A nanobody against a PqqD family chaperone

Target, a lasso peptide biosynthesis PqqD family chaperone from Pseudonocardiaceae (possibly one domain of it): MTLRLAEHVSLTSTADGAVLLDERTSRFWQLNPTGYTVLRTLLDGGDHDQVVGLLQTSSDVDPSQISADIADVVDQLCAAQLVVRR

Starting nanobody: EVQLVESGGGLVQPGGSLRLSCAASGFTSSSPFMAWFRQAPGKEREGVSGILTSDGSTYYADSVKGRFTISSDNAKNTVYLQMNSLRPEDTAVYYCARGELEPISGYLYHAEWYWGKGTLVTVSS

Backbone model:
Amino acid sequence: MTLRLAEHVSLTSTADGAVLLDERTSRFWQLNPTGYTVLRTLLDGGDHDQVVGLLQTSSDVDPSQISADIADVVDQLCAAQLVVRR
Amino acid sequence: EVQLVESGGGLVQPGGSLRLSCAASGFTSSSPFMAWFRQAPGKEREGVSGILTSDGSTYYADSVKGRFTISSDNAKNTVYLQMNSLRPEDTAVYYCARGELEPISGYLYHAEWYWGKGTLVTVSS
């Protein structure tokens, strides 16, 4: 799975996670720290297993639930037109 | 009971400056997102600038970068837009907007906007 930010979307790290701005529509979105970790890793060329590994280091959560959470975050970002799958 | 009141609009010559203010009142939570939008006649409303009040991060449309500066005075629940080097294409009604975060999921939130009434800026020789 390969992700890119959608055209005219900017991503800025913050103390509370990250902010995405759609510069064309000026709509604002916020990711919490976990969501930002998922997005940053995938944008940087990481894969699903790397993200699962990162999220497991501080969590008792079952890997299959982490996998489902990752898929949900990516689907929601795509639905909001903030990222594009390749 | 919630209000956003813009002020500072007016008629100005190209190359001139204006400073817009937006005072927020009646909101029960701290201000998470404040933004300025504008709408020129016959065009869609577009974003101009925004500020995230938690850490002061700012955003600007490419068309205004280097000319406009957003700032806030959180103690007064007020945001400002300093507009310099104004051009005729900056002519528009300028709206203040306050974003309330609404969850989409446990990881992602979008801003639901509360809008001010607008203040007219006309840039004309």

The site spans the target's strands around Val19 and Phe28, the loop residue Asn32, and a helix bearing Asp69, Val73 and Gln76. The nanobody's CDR3 runs alongside target residues 28 to 32, pairing with them through backbone hydrogen bonds, while its Phe33 and Tyr59 lie against the strands. Numbering is sequential along each chain and follows no antibody scheme.

All structures and binding effects described here are computed, not measured. Every edit is in the nanobody, and each mutant is built on and compared with the reference, the best design up to that point.

(1) Leu108→Gly/Tyr109→Phe is predicted to be very harmful. In the reference, Leu108 sits among the target's Trp29, Leu31, Gln76 and Leu77, and Tyr109 rests on target Gln30 while pairing with its backbone. The mutant cannot be placed reliably on the target. Glycine removes a hydrophobic side chain and loosens the loop, whereas phenylalanine removes only a hydroxyl, so the first edit is the likelier cause, though the two are not separated.

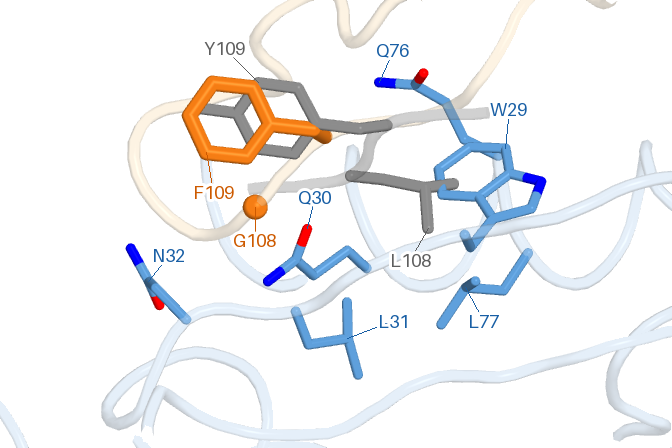
Leu108→Gly/Tyr109→Phe near target Trp29, Gln30, Leu31, Gln76 and Leu77, with old side chains in gray, new ones in orange and target residues in blue. These views use one predicted model apiece and draw its polar contacts as dashes; the description keeps to bonds found in a majority of the models.

(2) Tyr109→Thr is expected to hurt. Threonine could in principle keep the backbone bond to target Gln30, but it offers far less surface to lay over that residue, which may matter. The modelled binding mode is too uncertain to show what survives.

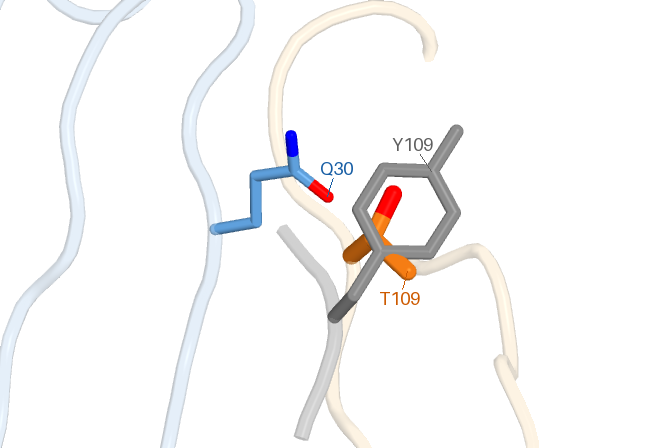
Tyr109→Thr beside target Gln30.

(3) Leu101→Arg underperforms in silico. This CDR3 position trades nonpolar contact with target Gln30 for a hydrogen bond to it. The bond apparently does not repay the lost packing and the cost of drawing a charged group away from water.

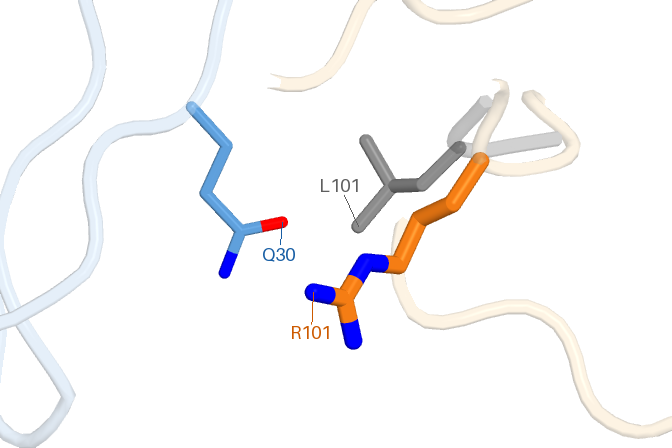
Leu101→Arg beside target Gln30.

(4) Gly106→Leu is predicted to stabilize the complex and becomes the reference. This CDR3 residue keeps its backbone hydrogen bond to target Asn32 and now also touches target Asp69, although the nanobody's Tyr107 loses its hydrogen bond to that aspartate. The benefit may come from the added surface or from a loop made less flexible by replacing glycine.

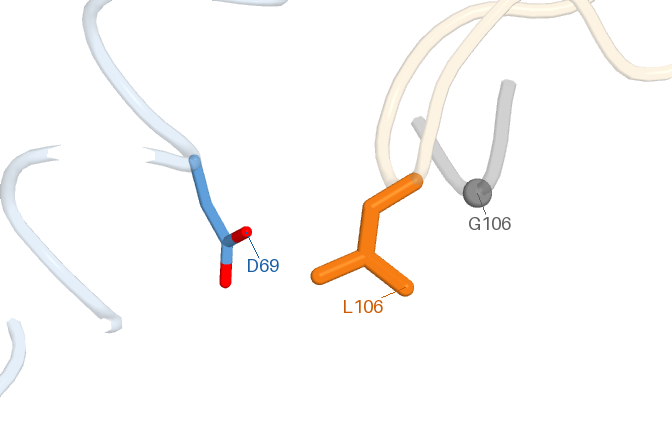
Gly106→Leu beside target Asp69.

(5) Phe33→Leu/Trp113→Asp is predicted to destabilize the complex severely. In the reference, Phe33 of CDR1 covers target Val19 and Phe28, and Trp113 of CDR3 also leans on Phe28. No dependable arrangement emerges for the mutant. Replacing a large ring with a carboxylate beside a hydrophobic patch is a plausible cause, but the smaller side chain at 33 may contribute.

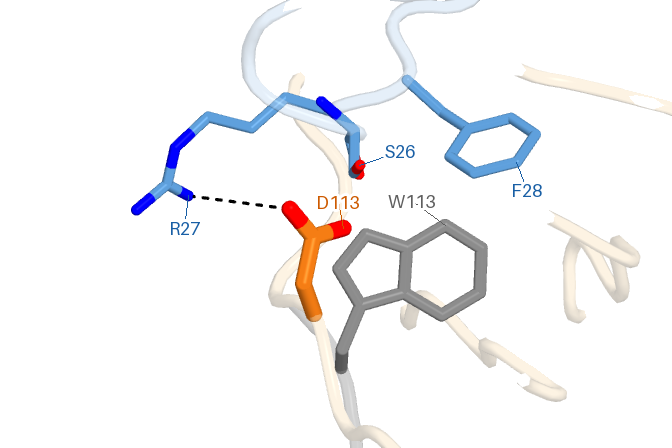
Trp113→Asp near target Ser26, Arg27 and Phe28.

(6) Phe33→Ile/Tyr59→Ile outperforms the reference by a wide margin in silico and replaces it. Ile33 only grazes target Val19 and Phe28, which the phenylalanine covered. In CDR2, however, Tyr59 reached only target Leu21 and Phe28, whereas Ile59 also meets Ser10, Leu11, Thr12, Val19 and Leu20. The nanobody's Ala61 and Asp62 gain contacts with target Glu23, and its His110 with target Arg27. Smaller, branched side chains seem to let the two surfaces settle closer together, though this mutant alone cannot divide the credit.

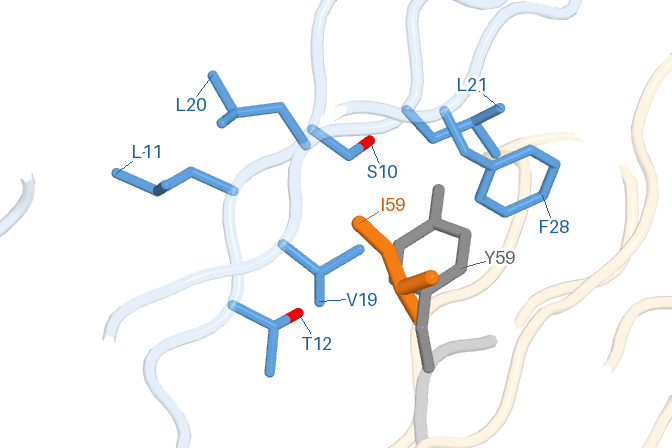
Tyr59→Ile among target Ser10, Leu11, Thr12, Val19, Leu20, Leu21 and Phe28.

(7) Leu108→Trp is expected to hurt badly. Leucine occupies the space bounded by target Trp29, Leu31, Gln76 and Leu77, and with tryptophan there the complex has no well-defined pose. The indole is probably too bulky for this pocket, so hydrophobic character alone is not enough.

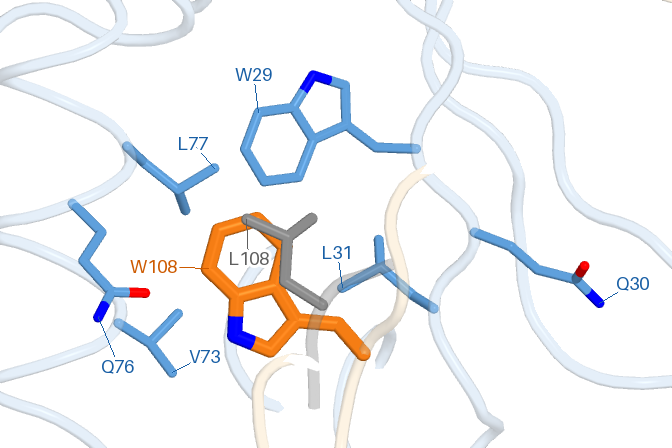
Leu108→Trp near target Trp29, Leu31, Val73, Gln76 and Leu77.

(8) Leu101→Phe is predicted to be helpful and is carried forward. Leucine touched only target Gln30, while the phenyl ring reaches Trp29 as well, plausibly because a broad, flat side chain covers more of this strand. Nearby, the nanobody's Ser105 settles against target Gln76, Tyr107 regains its hydrogen bond to target Asp69 but leaves Gly35, and Leu108 exchanges target Leu77 for Leu82.

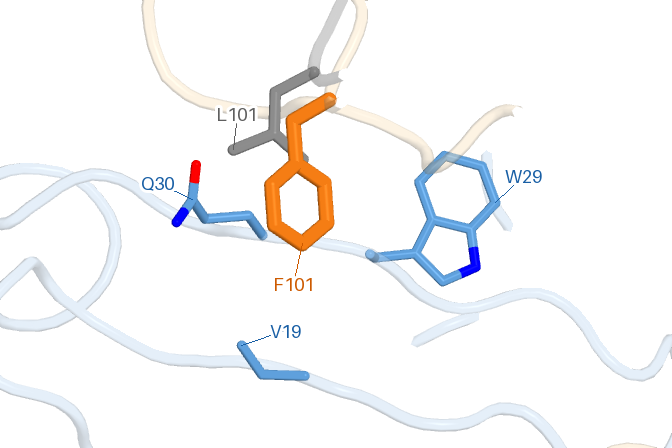
Leu101→Phe near target Val19, Trp29 and Gln30.

(9) Leu52→Gly is predicted to be harmless but brings no gain, so the reference stands. Leu52 of CDR2 lies on target Thr14 and Val19, and glycine makes no lasting contact. That packing appears dispensable, although the contacts do not show why.

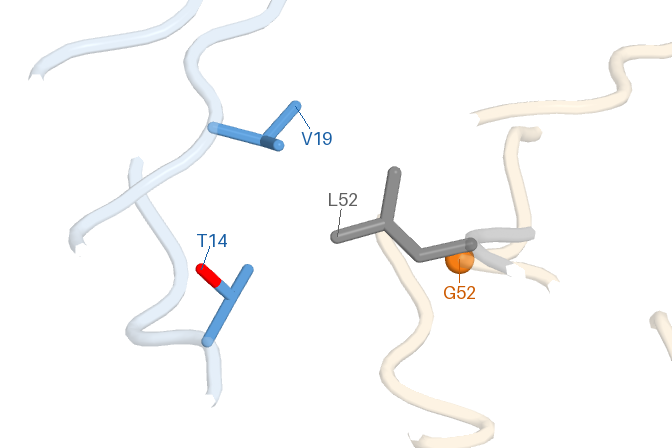
Leu52→Gly near target Thr14 and Val19.

(10) Gly50→Phe/Leu52→Lys underperforms by a large margin in silico. Gly50 scarcely reached the target, whereas Phe50 presses on target Leu21 and Phe28, and Lys52 gives up target Thr14 and Val19 for a salt bridge with Asp16. But the nanobody shifts. Its Ala35 and Phe37 leave target Phe28, and its Asp55 loses a hydrogen bond to the backbone of target Ala15 and approaches the like-charged Asp16. The new ring may wedge the surfaces apart, though neither edit is tested alone. Attractive local contacts can come at the expense of the wider fit.

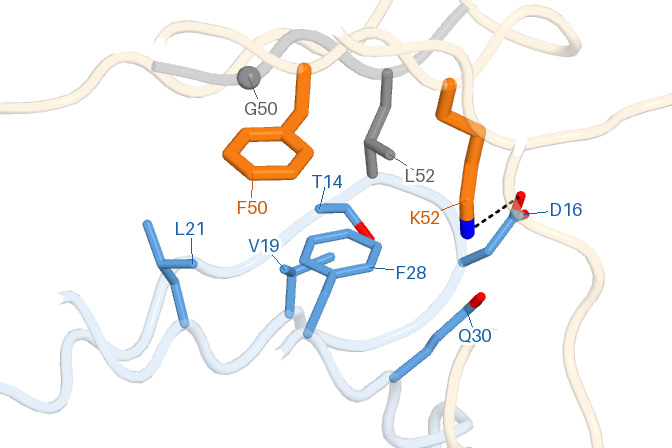
Gly50→Phe/Leu52→Lys near target Thr14, Asp16, Val19, Leu21 and Phe28.

(11) Tyr107→Trp is expected to make little difference and is not kept. Both rings contact target Asn32, Thr34, Asp69 and Val73, and the backbone bond to Asn32 persists. Tryptophan adds target Gly35, Val38, Leu55 and Ile70 but lacks the hydrogen bond to Asp69, and the nanobody's Ser105 loses its hold on target Gln76. The gains and losses may simply cancel.

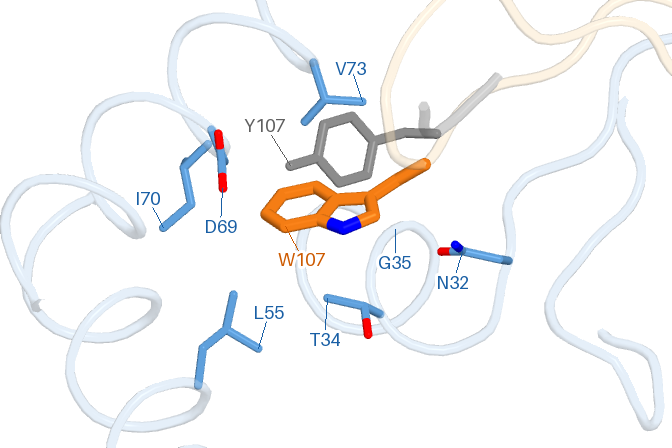
Tyr107→Trp among target Asn32, Thr34, Gly35, Leu55, Asp69, Ile70 and Val73.

(12) Leu108→Glu is predicted to be strongly harmful. Leucine nestles against target Trp29, Leu31, Gln76 and Leu82, while glutamate only brushes Trp29 and Gln30. The nanobody also loses Ser105's packing on target Gln76 and Asp62's backbone bond to target Glu23. A carboxylate is probably too costly to bury in this mostly nonpolar pocket, which seems to select for both size and chemistry.

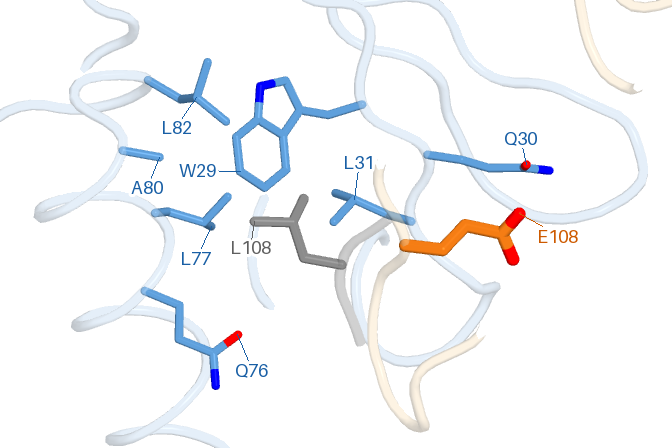
Leu108→Glu near target Trp29, Gln30, Leu31, Gln76 and Leu82.

(13) For Thr58→Ala the predicted effect is neutral, and the reference is unchanged. Either side chain at this CDR2 position makes only marginal contact with target Thr12, so there is little to lose or gain.

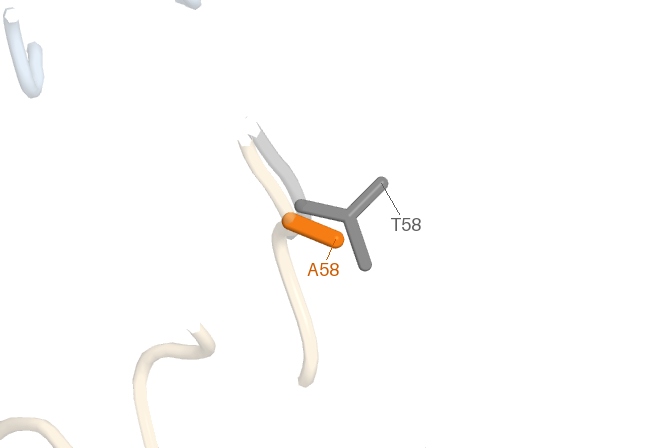
Thr58→Ala, with no target residue near enough to be drawn.

(14) Leu106→Pro/Tyr109→Trp performs about as well as the reference in silico and is not adopted. Pro106 retains the backbone bond to target Asn32, as expected if the bond uses its carbonyl. Trp109 keeps both the pairing and the packing with target Gln30 and extends to Asn32, while the nanobody's Ser105 loses its hydrogen bond to target Gln76. The result fits a preference for restraint at 106 and a large ring at 109, although opposing effects could be hidden.

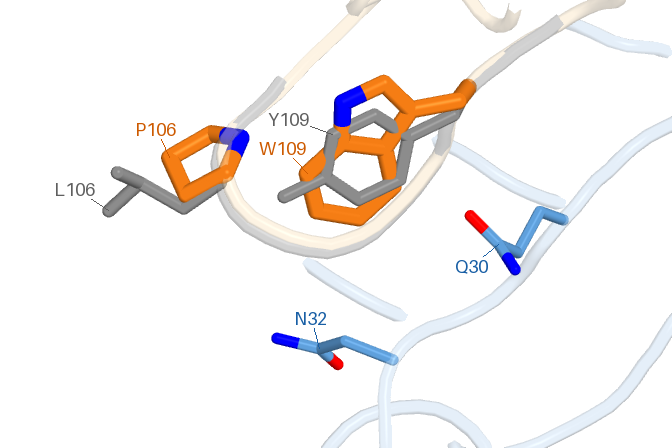
Leu106→Pro/Tyr109→Trp near target Gln30 and Asn32.

(15) Ile59→Tyr, which restores the starting residue, is predicted to destabilize the complex greatly. Isoleucine's broad contact across the target's strands shrinks to Leu21 and Phe28. The nanobody's Ala35 and Phe37 come off target Phe28, and its Arg45 loses a backbone bond to target Ser26. A few added CDR3 contacts do not compensate. This reversal isolates Ile59 as an important contributor, and suggests that the longer tyrosine props the nanobody away from the strands.

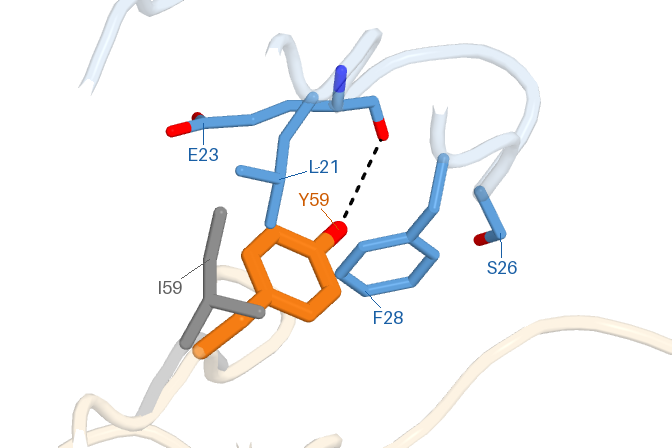
Ile59→Tyr near target Leu21, Glu23, Ser26 and Phe28, with the old nanobody laid onto the new pose.

(16) Phe101→Ser is expected to hurt substantially. The ring covered target Trp29 and Gln30, but serine hardly reaches even Gln30. The nanobody's Ala35 also leaves target Phe28 and its Ile59 leaves target Ser10 and Leu11, despite small gains elsewhere in CDR3. With phenylalanine ahead of leucine, and both arginine and serine unfavorable, position 101 appears to need nonpolar bulk.

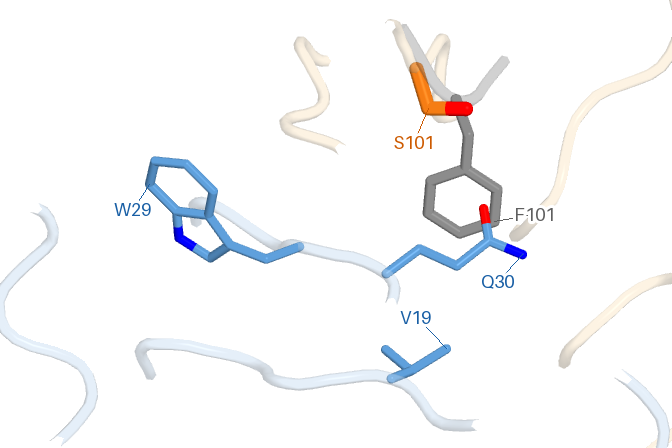
Phe101→Ser near target Val19, Trp29 and Gln30.

The best design overall is mutant 8, which carries Phe33→Ile/Tyr59→Ile/Leu101→Phe/Gly106→Leu. It far outperforms the starting nanobody in silico, and its interface is modelled with confidence.

Final sequence: EVQLVESGGGLVQPGGSLRLSCAASGFTSSSPIMAWFRQAPGKEREGVSGILTSDGSTIYADSVKGRFTISSDNAKNTVYLQMNSLRPEDTAVYYCARGEFEPISLYLYHAEWYWGKGTLVTVSS

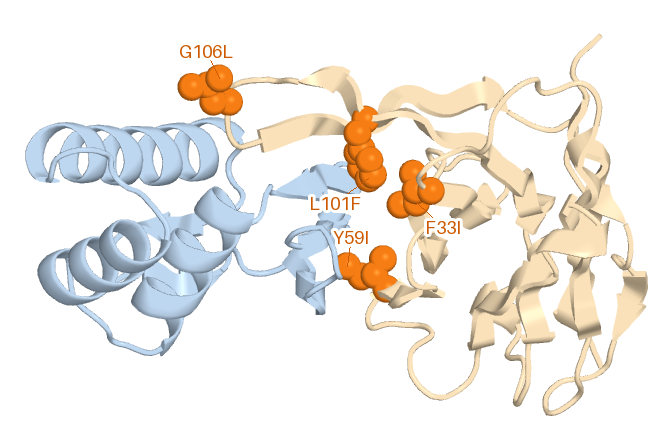
The whole final complex, with the target in pale blue, the nanobody in pale orange and the side chains that differ from the start as orange spheres.

The predictions favor a binder that pairs its CDR3 backbone with target Phe28, Gln30 and Asn32 and supports that pairing with well-fitted nonpolar side chains. Three nanobody positions stand out: compact, branched Ile59 on the strands around target Val19 and Leu21, aromatic Phe101 over target Trp29 and Gln30, and medium-sized Leu108 in the pocket by target Leu31 and Gln76. Leucine is preferred to glycine at 106, and a large aromatic suits 107 and probably 109. Position 58 tolerates alanine and position 52 glycine.

The predictions disfavor tyrosine at 59, arginine or serine at 101, tryptophan or glutamate at 108, and threonine at 109. Paired edits also argue, less directly, against emptying the pocket at 108, adding bulk at 50 or placing a charge at 113. On this target, a new hydrogen bond or salt bridge is not expected to help if it costs close hydrophobic packing.